Single substitutions in a minibinder against a Labedella metallo-endopeptidase

The starting design was a 66-residue minibinder that laid two helices and their connecting loop against an ImmA/IrrE family metallo-endopeptidase from Labedella. All structures were predicted, and the consequence of each substitution was judged from the modelled interface rather than measured.

Target sequence: MGARVDTRRQNDDRSDRSDRPGISGPTEHDHQPHDDRRDVGGGHVPVDPRDRAIHELIRRLGVRVEYRTDLPPGRLGAYLDDSRRILVRAGLSAPLERETLHHEYVHARYRDRGTGAAAERRAERECARMLIDDEAYAAAERAGLSPLGIARQLDVPLAVVAVFHREILAGRLPDPRLRHRVGQTS

Starting design: KLSKDEIAKQLIENASNLLSKPFSNGSFTVYLLKELIKEMGKYDFSDNKEAQEVKKQAEEYIKKHS

Modelled complex:
Amino acid sequence: MGARVDTRRQNDDRSDRSDRPGISGPTEHDHQPHDDRRDVGGGHVPVDPRDRAIHELIRRLGVRVEYRTDLPPGRLGAYLDDSRRILVRAGLSAPLERETLHHEYVHARYRDRGTGAAAERRAERECARMLIDDEAYAAAERAGLSPLGIARQLDVPLAVVAVFHREILAGRLPDPRLRHRVGQTS
Amino acid sequence: KLSKDEIAKQLIENASNLLSKPFSNGSFTVYLLKELIKEMGKYDFSDNKEAQEVKKQAEEYIKKHS
Repeated sequence: MGARVDTRRQNDDRSDRSDRPGISGPTEHDHQPHDDRRDVGGGHVPVDPRDRAIHELIRRLGVRVEYRTDLPPGRLGAYLDDSRRILVRAGLSAPLERETLHHEYVHARYRDRGTGAAAERRAERECARMLIDDEAYAAAERAGLSPLGIARQLDVPLAVVAVFHREILAGRLPDPRLRHRVGQTS
Repeated sequence: KLSKDEIAKQLIENASNLLSKPFSNGSFTVYLLKELIKEMGKYDFSDNKEAQEVKKQAEEYIKKHS
């Protein structure tokens, strides 16, 4: 299995976003995460450490993240190398936003311009490697979870699990259970 | 642990993601969509039009790439 079919466009036109009646808190220097967070489930959802880490990695590259409502249908994100911006579709679920941020971060790290198939395969592969802990994957597999079950447990989209699994079979990522190889040391 | 509505959102998003960006190996995409449809069948989503629509789109993809 290779690269997913994906055409990413550079788009710098600014489009206005409709304001919703939902109320942001009046003070934003305290904290203002999202308008609808307090209505979801009636409980606080813990922040996934991977989300904080990827935002820090992006910031360290000098890249800005912008959440957009004007991306073309089917486009979840983009990396614009000429302005060093990552665009993310607003309103994605946590796991899908997580994938999108990691995928575009890989493009940013390599300074990709436009999208060739090889660059997309690299981004898919490295995104999956960043998001999936080898030991957590191995444990889920030993527990007999289906690919969807693994995706739920690791809180990533199914496509990320599929890439990770496929790359192990093709020998592109080390198998977590076979990682130890004795060289000439000892 | 997930509510039925949260499960629906996960299934819809996973299917939509695969349909918008299919793998170049179409039979692998078909395999994953079939797993998602099987999981959808475990729940009564008659009250969820978005889930019904994405299921129809996945079934159409599968039929074309069978």

On the binder's first helix, Q10, E13 and N14 formed hydrogen bonds with target R152, S93 and the backbone of L158, respectively. Binder N17, K21 and the loop that followed met the target's N-terminal segment, and F23 in that loop also reached target A159 and V163. On the second helix, F28, L32 and L36 covered a nonpolar patch made by target L148, L158 and A162, while E39 paired with target R152.

Round 1 tested L36E, replacing a second-helix leucine that rested against target L148 and L158. The substitution was computed to be strongly unfavorable, and the starting design remained the running best. The variant could not be placed reliably on the target. A carboxylate between two leucines would have to shed water without gaining a polar partner, which probably explained the result.

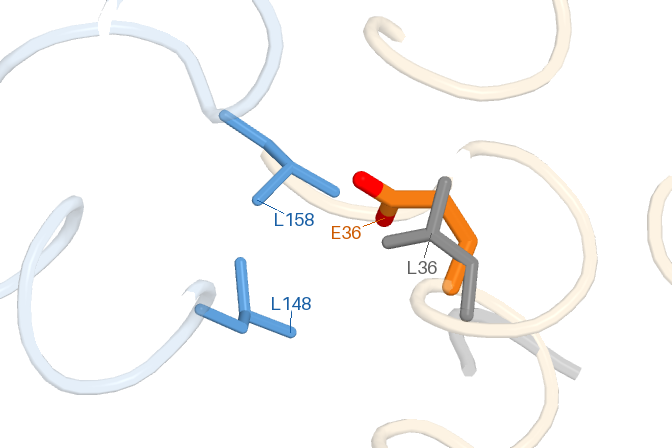
The L36E site with target L148 and L158, showing the old side chain in gray, the new one in orange and target residues in blue. Throughout, dashed lines are the polar contacts of just the one model drawn; the discussion ignores those that don't recur across predictions.

In round 2, K21H changed a lysine at the end of the first helix that touched target R4 and D6 and hydrogen-bonded to R4 through its backbone. This was computed to be unfavorable and was not kept. The binder shifted, and the histidine lay against target R4 and L76 without the hydrogen bond. A shorter, mostly neutral ring may have been a poor substitute for the reach and positive charge of lysine.

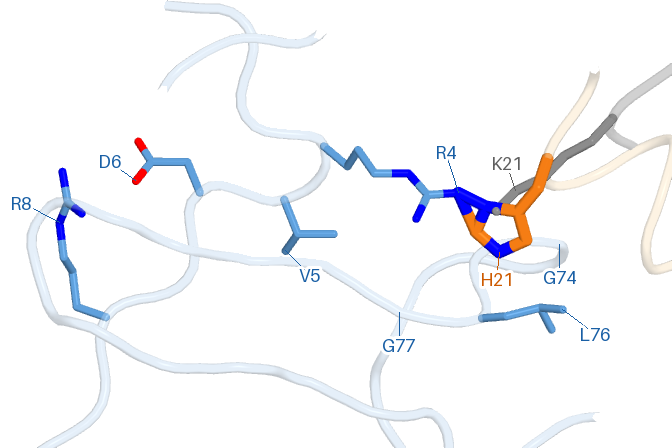
K21H with nearby target residues, including R4, D6 and L76.

Round 3 introduced E39P in the second helix, where the glutamate contacted target L148 and formed a salt bridge with R152. The computed effect was strongly unfavorable, so the glutamate stayed. No dependable binding arrangement emerged for the variant. Proline cannot supply the charge pair and also disrupts helical backbone hydrogen bonding, and either defect could have contributed.

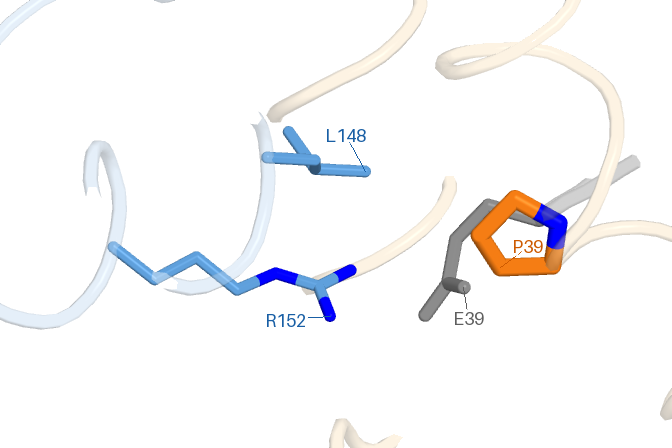
E39P beside target L148 and R152, with the variant superimposed on the earlier design's pose.

Round 4 made the loop substitution P22N, at a proline whose backbone was hydrogen-bonded to that of target V5. It was computed to be favorable, and the variant became the running best. The asparagine had no persistent target contact, but the binder settled differently. Its K9 gained a hydrogen bond to the backbone of target G91 and a contact with L92, while its Q10 gave up the bond to target R152 and lay against S93. The benefit seemed indirect, perhaps because a less constrained loop let the first helix seat better.

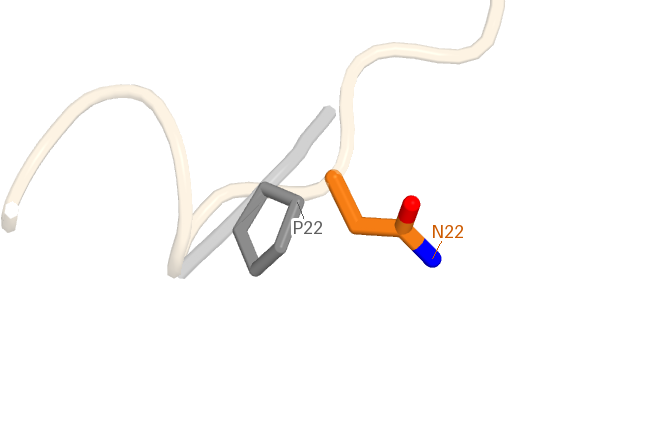
The P22N site, with no target residue near enough to be drawn.

In round 5, E13M replaced a first-helix glutamate that hydrogen-bonded to both the backbone and side chain of target S93 and touched L96. Relative to the P22N design, the change was computed to be unfavorable and was dropped. Methionine kept only the L96 contact. The binder moved, its K9 losing target G91 and L92 and its Q10 returning from S93 to R152. The glutamate's hydrogen bonds probably held this part of the helix against the target loop in a way that a nonpolar side chain could not.

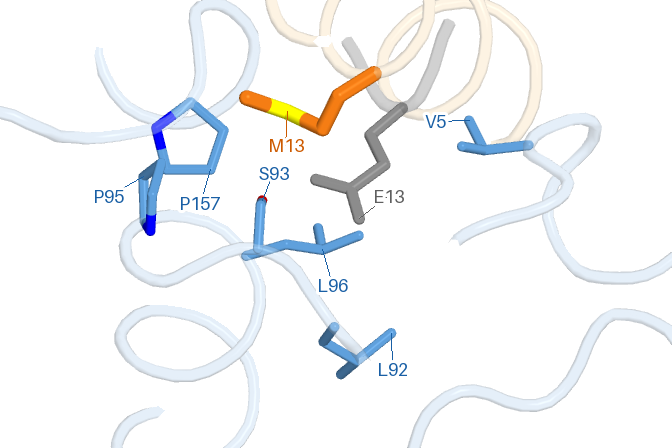
E13M among target residues including L92, S93, P95 and L96.

Round 6 tested E39Y at the glutamate that lay against target L148 and paired with R152. The outcome was computed to be strongly unfavorable, leaving the running best unchanged. In an altered pose, tyrosine still touched both residues but made no salt bridge. Since proline had also removed the charge, the two results together suggested that this position needed an acidic partner for R152, and that contact alone was insufficient.

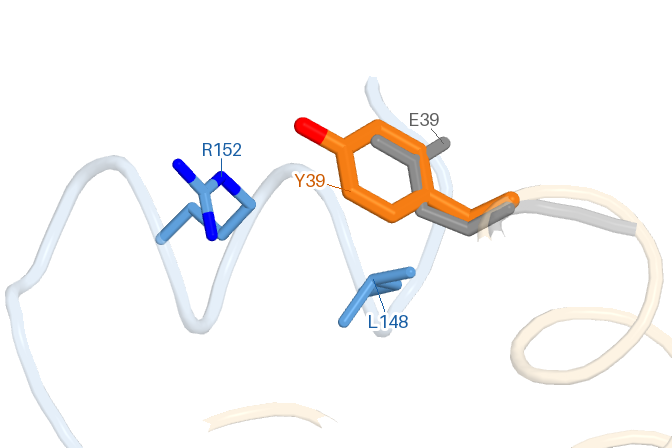
E39Y with target L148 and R152, the earlier binder superimposed on the new pose.

Round 7 reversed a charge early in the first helix with E6K, at a residue that had no lasting contact with the target. The reversal was computed to be unfavorable and was discarded. Lysine likewise found no steady partner, and binder E13 lost its close packing against target S93. An electrostatic effect at longer range was possible, but the contacts offered no clear explanation.

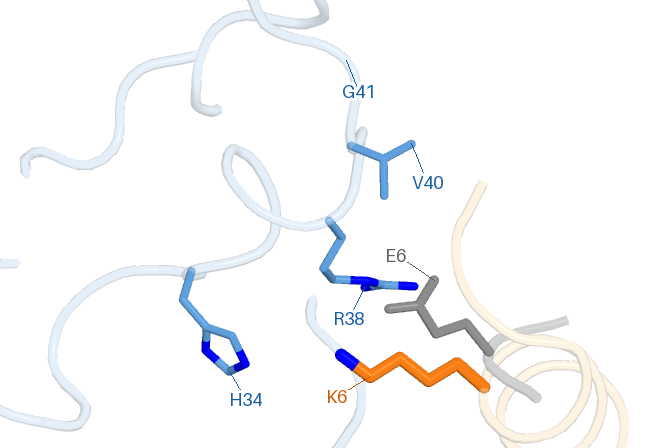
E6K with target H34, R38, V40 and G41.

In round 8, G26K replaced a glycine at the start of the second helix that had no regular contact with the target. This substitution was computed to be favorable and was carried forward with P22N in the running best. The pose changed, although the lysine itself did not engage the target, so direct contacts did not account for the gain. Lysine favors helical structure more than glycine does and may have steadied the junction between loop and helix.

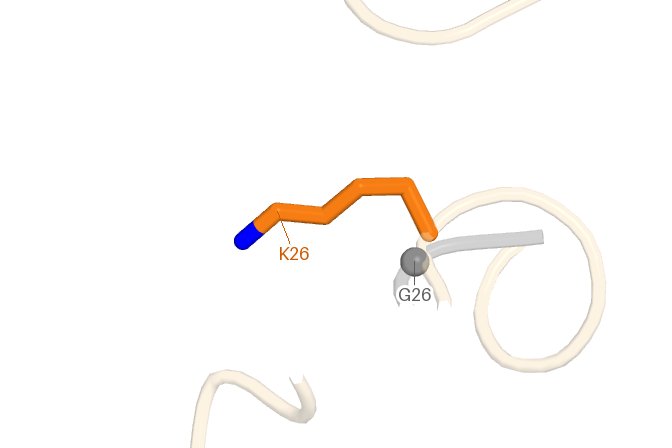
The G26K site, where no target residue lies close enough to appear.

Round 9 tested K9Q at a first-helix lysine that hydrogen-bonded to the backbone of target G91 and touched L92 and S93. Against the doubly substituted running best, it was computed to be neutral, and lysine was retained. With the binder repositioned, glutamine preserved the G91 bond and the S93 contact but not the contact with L92. A hydrogen-bond donor appeared sufficient here, with or without a positive charge.

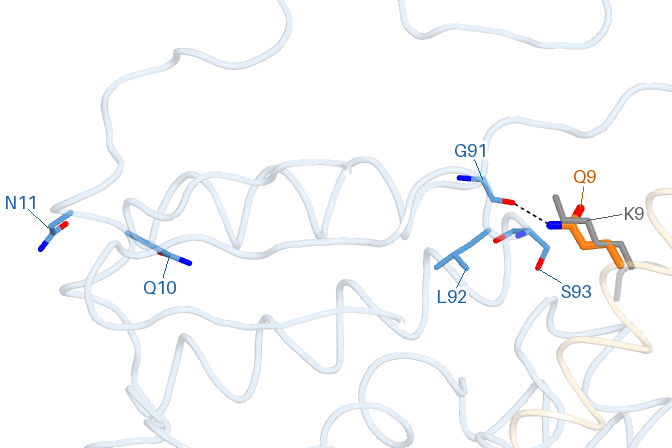
K9Q near target residues including G91, L92 and S93.

Round 10 introduced Q10E at the neighboring glutamine, which rested on target S93 and P95. The computed outcome was essentially unchanged, and the substitution was not adopted. Glutamate formed a salt bridge with target R152 in a shifted pose, and binder F23 exchanged its contact with target A162 for one with A159. The new charge pair may only have compensated for the contacts given up.

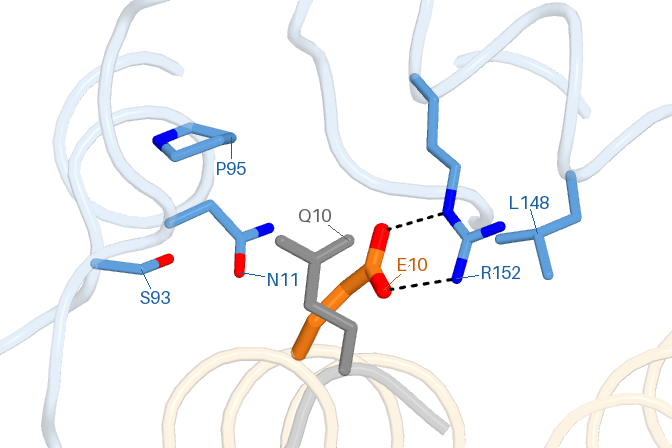
Q10E with surrounding target residues, including S93, P95 and R152.

In round 11, N14Y replaced a first-helix asparagine that touched target L158 and hydrogen-bonded to its backbone. It was computed to be neither favorable nor unfavorable, so asparagine stayed. Tyrosine lay against target L148, P157 and L158 and bonded to the backbone of V156 instead. As the binder adjusted, its Q10 moved from target S93 and P95 to R152, and its N17 traded a hydrogen bond to target E99 for contact with L96. These gains and losses plausibly cancelled.

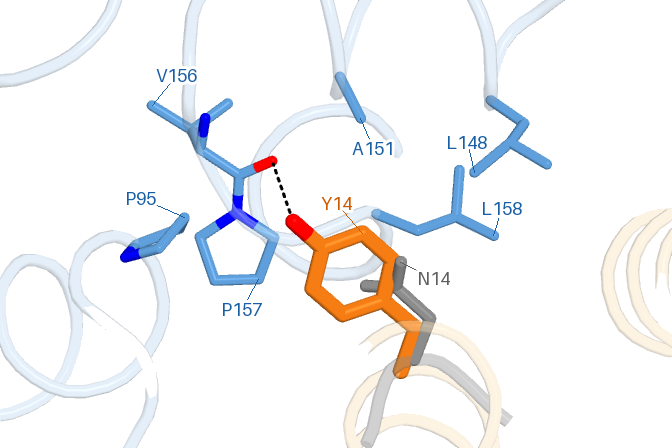
N14Y among target residues including L148, V156, P157 and L158.

Round 12 examined E6Q, at a glutamate that by then grazed target S93. Removing the charge was computed to make little difference, and the running best stood. The pose shifted and glutamine held no consistent contact, suggesting that the marginal touch on S93 contributed little.

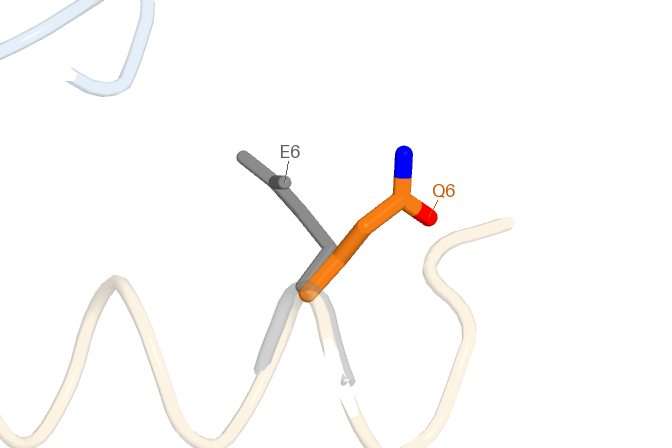
E6Q with the earlier binder superimposed on the new pose and no target residue within drawing distance.

Round 13 made the substitution Y31V in the second helix, where the tyrosine leaned on target P147. The result was computed to be about even, and valine was not carried forward. The binder moved, and the smaller side chain had no stable contact with the target. The ring's contact with P147 therefore appeared dispensable.

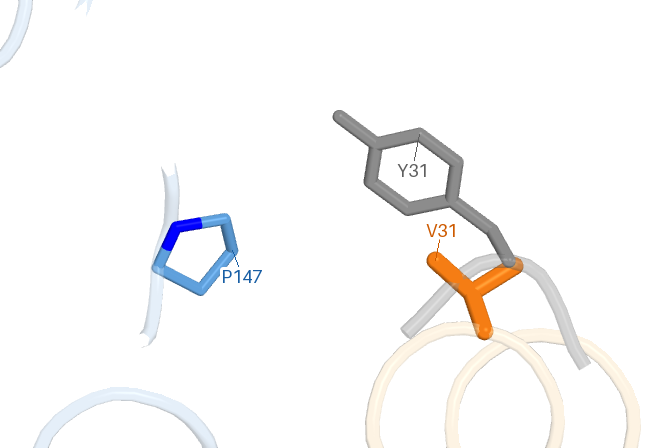
Y31V beside target P147.

In round 14, N14M replaced the asparagine that contacted target L158 and bonded to its backbone. Methionine was computed to be unfavorable and was set aside. Like tyrosine, it touched target L148, P157 and L158, but it formed no hydrogen bond. Among other rearrangements, binder Q10 again moved to target R152, and binder L18 lost contact with target L158. Because asparagine and tyrosine both bonded to the target backbone, the absence of such a bond was a likely cause of the decline.

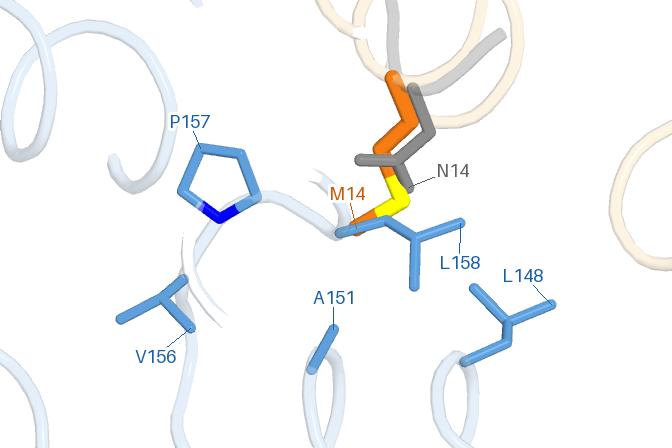
N14M with target L148, A151, V156, P157 and L158.

Round 15 tested K21E. In the running best, this lysine no longer had its starting contacts, and instead formed a salt bridge with target E124 and touched A159. The substitution was computed to be strongly unfavorable and was rejected. In the shifted complex, the new glutamate sat close to E124, and binder N17 lost its hydrogen bond to target E99. Turning an attraction into a repulsion was the probable cause. The smaller setback with histidine, although seen in a different pose, also fitted a preference for lysine.

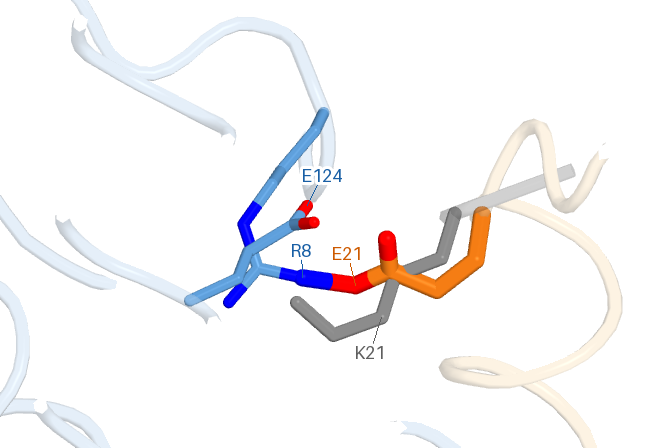
K21E with target R8 and E124, the earlier binder superimposed on the new pose.

Round 16 introduced S16T at a first-helix serine without a sustained target contact. Its computed effect was negligible, and serine was kept. The pose changed and threonine only brushed target R4, so the added methyl group was probably too peripheral to matter.

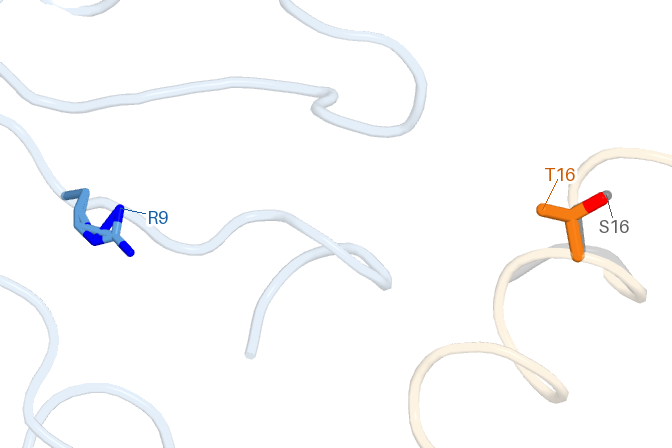
S16T shown with target R9.

In round 17, E6A shortened the glutamate that lightly touched target S93. This was computed to be neutral and was not adopted. Alanine made no persistent contact in the adjusted pose. With glutamine and alanine both tolerated, the earlier penalty for lysine seemed more likely to reflect added positive charge than loss of the acid, although lysine had been tested before G26K was present.

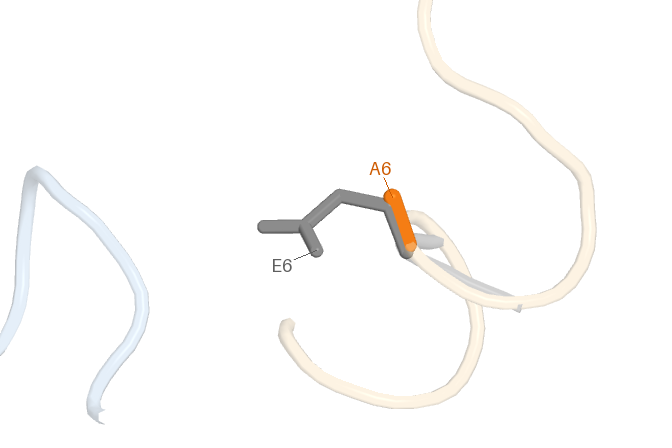
E6A with the earlier binder overlaid on the new pose and no target residue close enough to show.

The best design overall carried P22N and G26K. It was computed to be far more favorable than the starting design, and its interface was predicted with confidence, although neither new side chain made steady contact with the target.

Final design: KLSKDEIAKQLIENASNLLSKNFSNKSFTVYLLKELIKEMGKYDFSDNKEAQEVKKQAEEYIKKHS

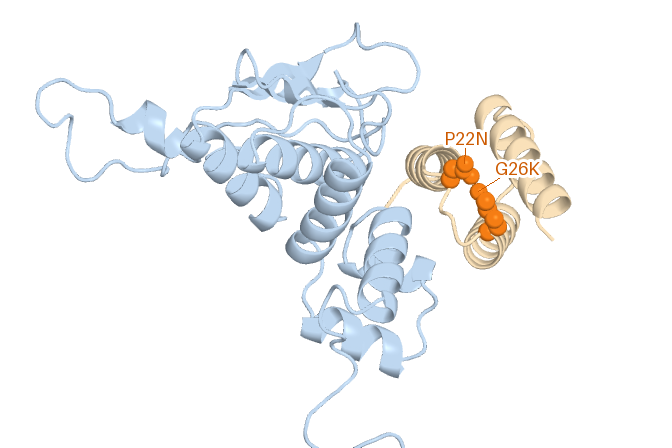
The whole final complex, with the target in pale blue, the binder in pale orange and the side chains that differ from the start as orange spheres.

Taken together, the predictions favored a binder with a nonpolar center flanked by matched charges. Binder L18, L32 and L36 gathered around target L158, while F23 and F28 covered the helix around target A162. Of these, only position 36 was varied, and leucine was strongly preferred to glutamate. At the flanks, the predictions favored an acid at binder position 39 facing target R152 and a lysine at position 21 facing target E124. Along the first helix they favored hydrogen-bonding side chains: glutamate at 13 for target S93, and asparagine or tyrosine at 14 for the target backbone at L158 or V156.

Binder positions 9, 10, 16 and 31 tolerated the alternatives tried, and the predicted gains came from asparagine at 22 and lysine at 26, in and beside the connecting loop. The changes to avoid, according to the predictions, were a carboxylate in the leucine patch, loss of the acid at 39, histidine or especially glutamate at 21, methionine at 13 or 14, and lysine at 6.